A single phenylalanine is the only aromatic residue in a site otherwise rich in methionine, leucine and proline. The site belongs to a Trm112 family protein from Candidatus Nitrosotenuis sp., and the binder is a nanobody. All structures and outcomes here are inferred by computation, and none is observed in an experiment.

Target sequence: MNKKMMDMLVCPIDKHFPLELIEIKSKQDIVMEGALFCVKCARFYPIIEEIPIMLPDELRDKKQDMDFLKNNKNTLPQKIIKDAKPWHL

Starting nanobody: QVQLVESGGGLVQPRGSLRLSCAASGFIFSIINMSWYRQAPGKEREMVSTIGSDGSRTNYSDSVKGRFTISRDNAKNTVYLHMNSLKPEDTAVYYCNAKGLRENPWGQGTQVTVSS

Predicted structure:
Amino acid sequence: MNKKMMDMLVCPIDKHFPLELIEIKSKQDIVMEGALFCVKCARFYPIIEEIPIMLPDELRDKKQDMDFLKNNKNTLPQKIIKDAKPWHL
Amino acid sequence: QVQLVESGGGLVQPRGSLRLSCAASGFIFSIINMSWYRQAPGKEREMVSTIGSDGSRTNYSDSVKGRFTISRDNAKNTVYLHMNSLKPEDTAVYYCNAKGLRENPWGQGTQVTVSS
């Protein structure tokens, strides 16, 4: 995901702006792995292979999301790991 | 600036088929979910279908499930609605829209008319 997109993105659920960006793996202006977080509804949205997965809850893949959290539990903030929606560890 | 341009509407007989297209510009299309909406005369605009940014996840309203198929081509910045088994109740102006964009305008839409 190009970091410049942060100025254009809102939470797909509640339209909150701005979203918080957590970079796990980046090169220059491209976030290759990370998360977007909405402070209003506490939802997280994984960034995997440069693609933010900004889906509503009914289109999310729980197994993929839980694997993402497990694989990044030591790098993601506790507000995501412990308390985020739609699910957390 | 975000632009969404719908096309492919027309007059079609019942049980006919039609493919709608939505050309998108002004944002990185490959990271945004796209939806089709429709608005019949005297009715509120309603969601028809949503497709995830990578095209692998879709959702449909009950009224179109099994008859309509949403798809996207991220290389062409285009989302499609393949409509089969059309009914007079499907008569509406069809719009595409992006969820998750700060600037989120509606286009002019494309008219679909299914003769009774």
């Amino acid at each position: 995901m190009n970091k410049k997109m942060m100025d254009m993105l809102v939470c797909p659920i509640d339209k909150h702006f701005p979203l918080e960006l957590i970079e796990i793996k980046s090169k220059q202006d491209i976030v290759m792995e990370g998360a977007l977080f909405c402070v209003k509804c506490a939802r997280f949205y994984p960034i995997i292979e440069e693609i933010p997965i900004m889906l509503p809850d009914e289109l999310r893949d729980k197994k993929q999301d839980m694997d993402f959290l497990k694989n990044n539990k030591n790098t993601l903030p506790q507000k995501i790991i412990k308390d985020a929606k739609p699910w957390h560890l | 600036q975000v632009q969404l341009v719908e096309s492919g509407g027309g007059l079609v007989q019942p049980r006919g088929s039609l493919r709608l297209s939505c050309a998108a510009s002004g944002f990185i299309f490959s990271i945004i979910n796209m939806s089709w909406y429709r608005q019949a005369p005297g009715k509120e605009r309603e969601m028809v279908s949503t497709i995830g940014s990578d095209g692998s996840r879709t959702n449909y309203s009950d009224s179109v499930k099994g008859r309509f198929t949403i798809s996207r081509d991220n290389a062409k910045n285009t989302v499609y609605l393949h409509m089969n088994s059309l009914k007079p109740e499907d008569t509406a102006v069809y719009y595409c829209n992006a969820k998750g964009l700060r600037e989120n305008p509606w286009g002019q839409g494309t008219q679909v008319t299914v003769s009774s």

Numbering runs sequentially along each chain, without an antibody scheme. Every mutation is in the nanobody, and each step is built on and compared with the running best.

At the start, CDR1 lies against target M5, P52 and M54. CDR2 and its flanks cover target L55 and L59 and reach D61 and Q64. CDR3 forms backbone hydrogen bonds with target M8 and V10 and touches the phenylalanine, F17.

The first step pairs I31V in CDR1 with L101R in CDR3 and ranks far lower. In the starting nanobody, I31 rests on target M5 and P52, while L101 only grazes target M8 and V10. The variant has no reliable pose, so the shorter side chain and the added charge cannot be judged separately.

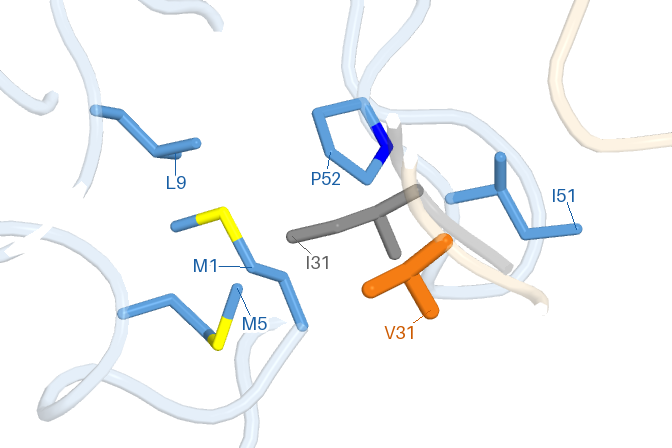
I31V with target M1, M5, L9, I51 and P52, showing the old side chain in gray, the new one in orange and target residues in blue. In every panel, a dashed line is a polar contact in that particular model; the discussion ignores those that don't recur across predictions.

R102P, in CDR3, is predicted to be highly damaging. The arginine lies against target M8, V10 and F17, and its backbone hydrogen-bonds to that of M8. Proline lacks an amide hydrogen and constrains the loop, which may disrupt this pairing, though no dependable pose emerges to show it.

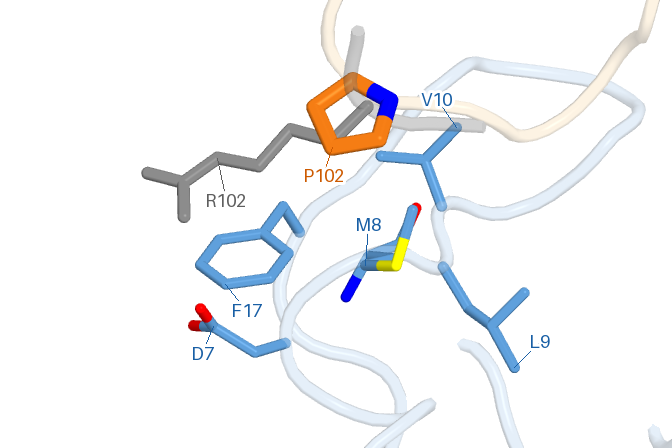
R102P laid onto the earlier design's pose, near target M8, V10 and F17.

With G100R, also in CDR3, the design ranks far worse. The glycine makes a backbone hydrogen bond with target V10, and the variant cannot be placed with confidence. Such a close approach of two backbones probably leaves little room for arginine.

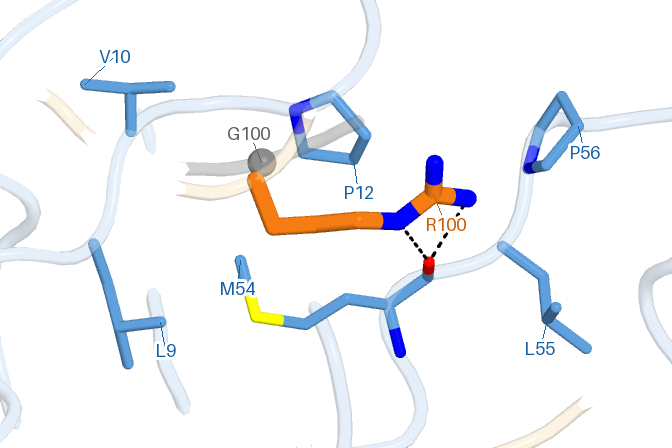
G100R with target V10, P12, M54 and L55.

R57Y, in CDR2, ranks lower. The arginine lies along target L55 and L59, hydrogen-bonds to the L59 backbone and to Q64, and forms a salt bridge with D61. The tyrosine variant's pose is uncertain, but a rigid, neutral ring seems a poor substitute for that flexible, charged reach.

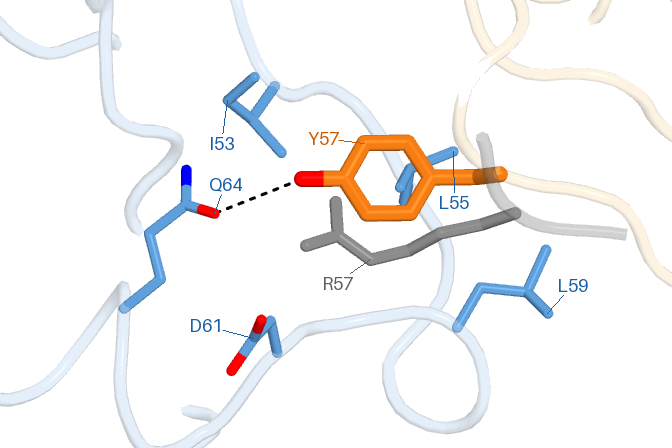
R57Y with target L55, L59, D61 and Q64.

R57E ranks much lower. Again there is no trustworthy pose. Glutamate would bring a negative charge toward target D61 and could not donate arginine's hydrogen bonds, a plausible source of the large penalty.

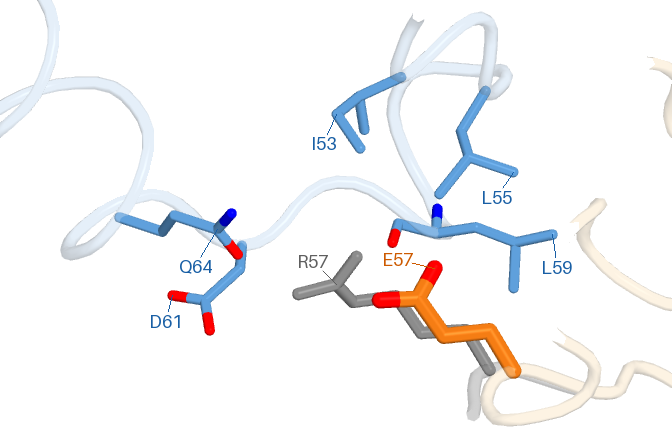
R57E with target L55, L59, D61 and Q64.

K99I, in CDR3, is predicted to be advantageous and becomes the running best. The lysine has no stable contact with the target, whereas isoleucine sits against target P12. Nearby, nanobody L101 now settles onto target M8. A branched hydrocarbon likely suits the nonpolar proline ring better than a charged chain does.

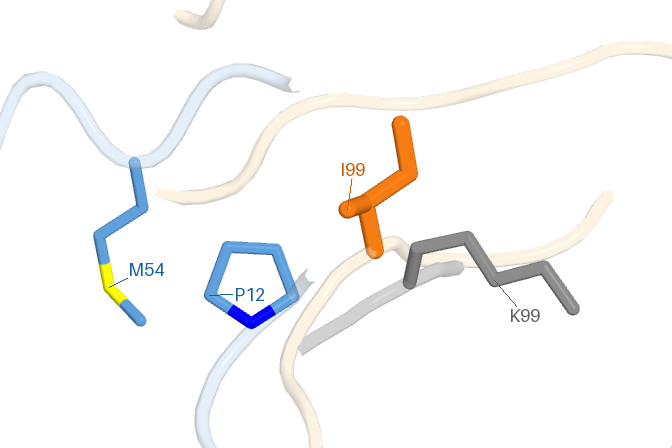
K99I with target P12 and M54.

I99Q at the same position ranks far worse. Glutamine loses target P12 and only brushes P56, and a salt bridge regained between nanobody R57 and target D61 does not compensate. Taken with the lysine result, this suggests a preference for a hydrophobic side chain here.

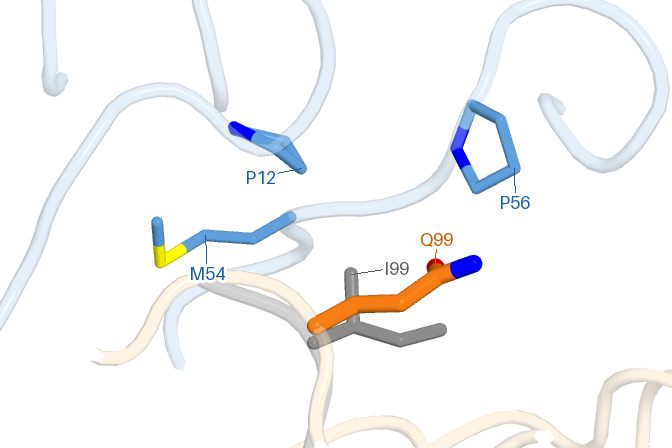
I99Q with target P12, M54 and P56.

R57L is predicted to be damaging. In the running best, this arginine touches target L55 and hydrogen-bonds to Q64. Leucine keeps the L55 contact but loses the hydrogen bond, so nonpolar packing alone appears insufficient.

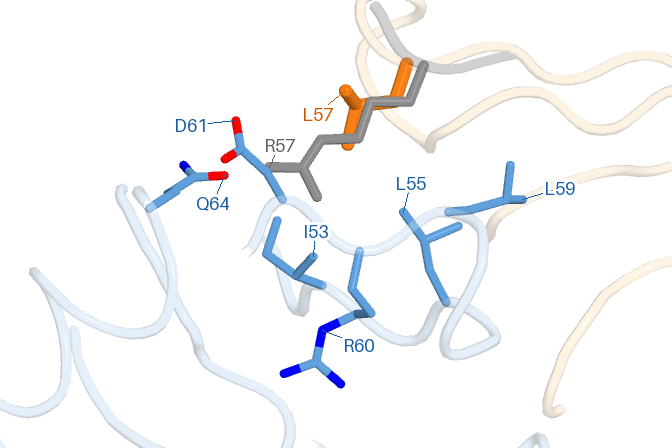
R57L with target L55, L59, D61 and Q64.

I28T, in CDR1, ranks higher and is carried forward alongside K99I. Both isoleucine and threonine lean on target M5, so the contacts do not explain the gain. A smaller, more polar side chain may simply fit this spot more comfortably.

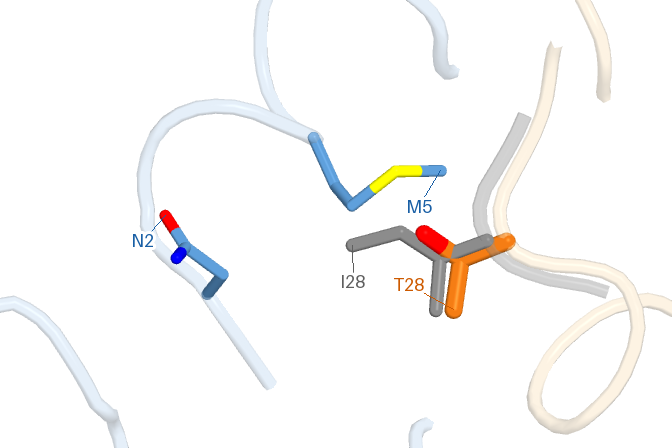
I28T with target N2 and M5.

S30I, also in CDR1, is predicted to be tolerated, ranking about level with the running best. Serine only skims target I51, and isoleucine finds no lasting contact. The added hydrophobic surface seems to go unused, and the serine stays.

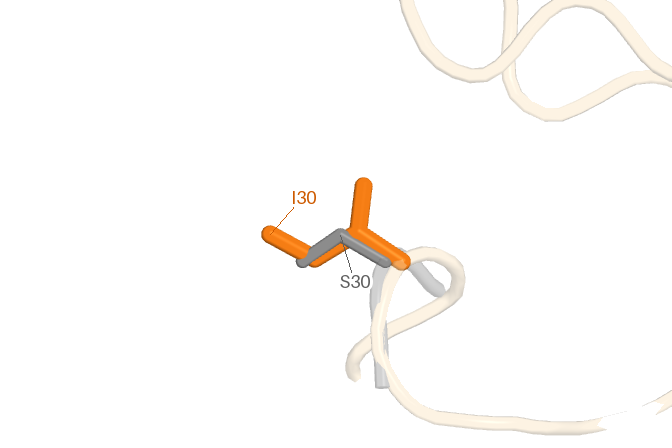
S30I, with no target residue close enough to be drawn.

I31V on its own ranks worse. Isoleucine spans target M5 and P52, while valine, one carbon shorter, retains only P52. That carbon appears to matter for reaching the methionine, so the mutation may also have contributed to the poor result with L101R.

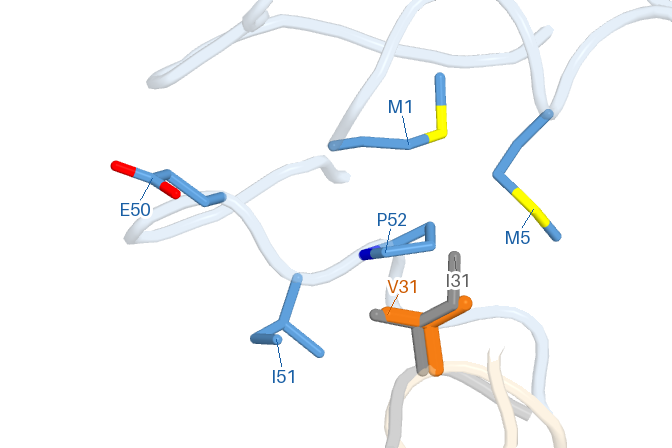
I31V with target M5, I51 and P52.

Together, T28L and R57N rank far lower. Leucine touches target M5 just as threonine does. Asparagine keeps target L55 but gives up arginine's contact with D61 and its hydrogen bonds to Q64 and the L59 backbone. Those losses make position 57 the likelier cause, although neither mutation is tested alone.

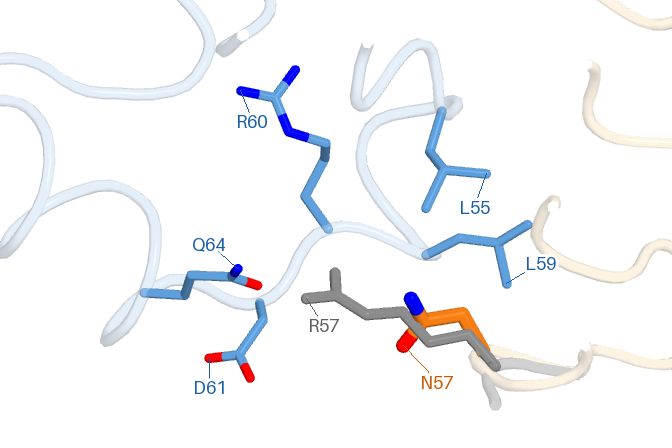
R57N with target L55, L59, D61 and Q64.

For T28W, the ranking is lower. Threonine touches only target M5, while tryptophan spreads across target N2, K4, M5 and M8. The wider contact does not help, perhaps because a bulky ring sits awkwardly at the start of this helix. That reading agrees with the earlier gain from a smaller residue.

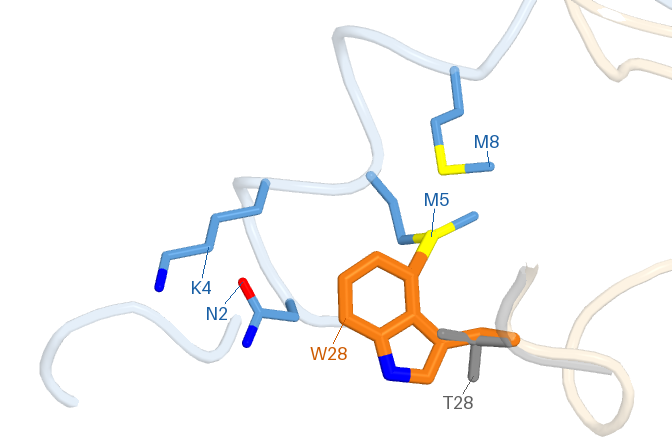
T28W with target N2, K4, M5 and M8.

The combination of N33S in CDR1 and G55S in CDR2 ranks better, and both join the running best. The asparagine hydrogen-bonds to the backbone of target M54 and rests on L55, whereas serine makes only glancing contact with either. Nanobody position 55 has no consistent target contact before or after, but nanobody I99 gains target P56. A smaller residue at 33 might let CDR3 settle closer, though the credit cannot be divided between the two mutations.

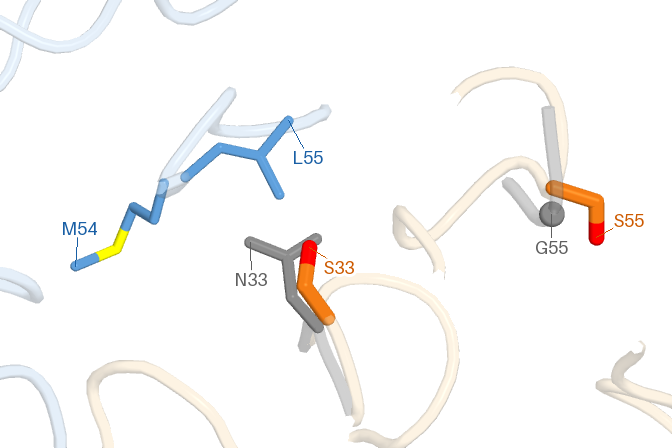
N33S and G55S with target M54 and L55.

S33I is predicted to be strongly damaging. Isoleucine presses on target M54 and L55, which serine hardly reaches. Elsewhere, nanobody F27 picks up target M8, while I99 loses target P56. Since that P56 contact is also absent with asparagine at 33, bulk here may hold CDR3 away from the proline.

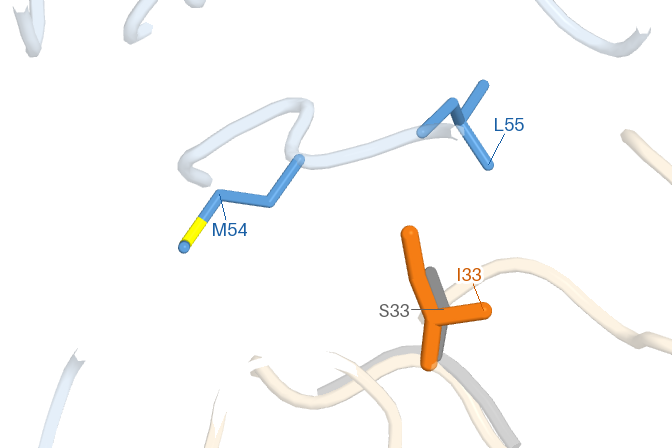
S33I with target M54 and L55.

G52K in CDR2, combined with R102N in CDR3, ranks worse. The lysine contacts target I53 and L55, where glycine only grazes L55. The asparagine preserves the backbone bond to target M8 and the packing on M8 and V10, but loses F17. Nanobody T28 also leaves target M5, and R57 leaves target L55. Crowding by lysine, the shorter reach of asparagine, or both could be responsible.

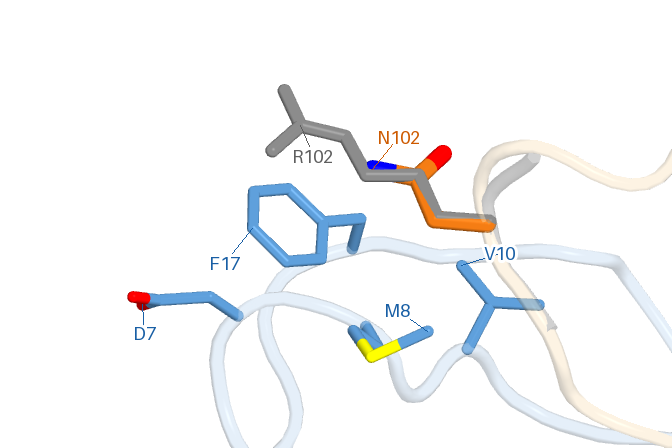
R102N with target M8, V10 and F17.

G100R, now made on the updated running best, again ranks far lower. Glycine still bonds to the backbone of target V10, and the arginine variant again lacks a credible pose. The same result in two backgrounds strengthens the inference that space here is tight.

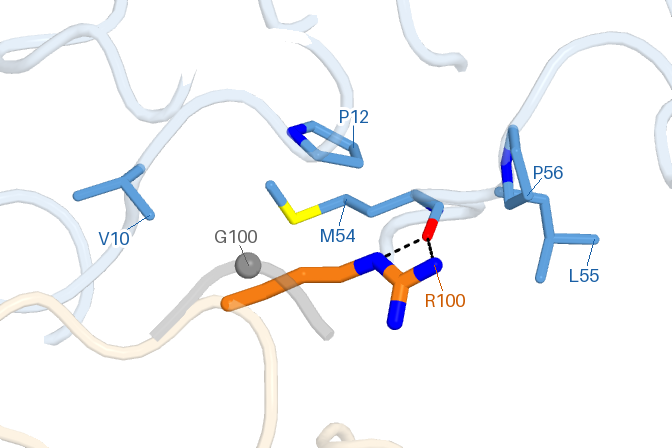
G100R with target V10, P12, M54 and P56.

R102K is predicted to be tolerated, with essentially no change in rank, and the arginine is retained. Lysine reproduces the backbone bond to target M8 and the contacts with M8, V10 and F17. A long side chain on an ordinary backbone seems to be enough, with no special need for arginine's guanidinium group.

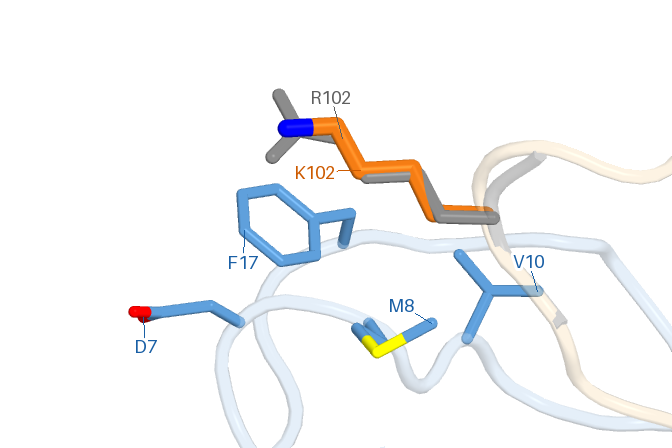
R102K with target M8, V10 and F17.

The best design overall carries I28T, N33S, G55S and K99I. It ranks far higher than the starting nanobody, and its interface is predicted with confidence.

Final nanobody: QVQLVESGGGLVQPRGSLRLSCAASGFTFSIISMSWYRQAPGKEREMVSTIGSDSSRTNYSDSVKGRFTISRDNAKNTVYLHMNSLKPEDTAVYYCNAIGLRENPWGQGTQVTVSS

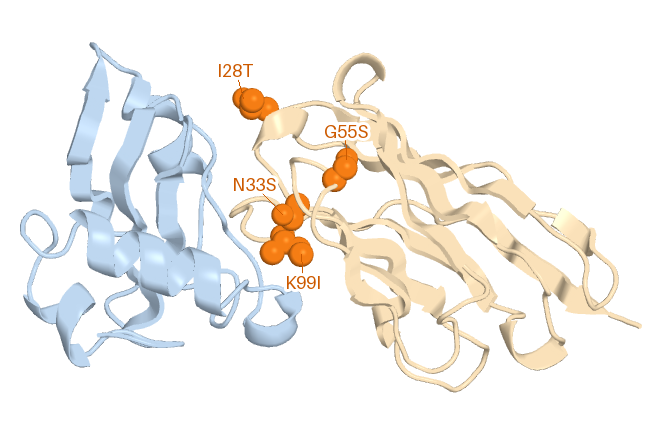
The whole final complex, with the target in pale blue, the nanobody in pale orange and side chains that differ from the start as orange spheres.

Against this target, the predictions favor a CDR3 that pairs its backbone with target M8 and V10. They favor glycine at nanobody position 100, a long arginine or lysine at 102 reaching target F17, and hydrophobic isoleucine at 99 against target P12 and P56.

In CDR1, they favor a modest threonine at 28 on target M5, isoleucine at 31 spanning target M5 and P52, and a small serine at 33, whose gain is seen only together with G55S. In CDR2, arginine at 57 outranks every replacement tried, lying on target L55 and D61 and hydrogen-bonding to Q64. Nanobody T50 and N59 also touch target L59, but neither is varied.

The predictions disfavor arginine at 100, proline at 102, lysine or glutamine at 99, valine at 31, bulk at 28 or 33, and especially a negative charge at 57. Extra contact is not favored for its own sake, since tryptophan at 28 and isoleucine at 33 both touch more of the target and both rank lower.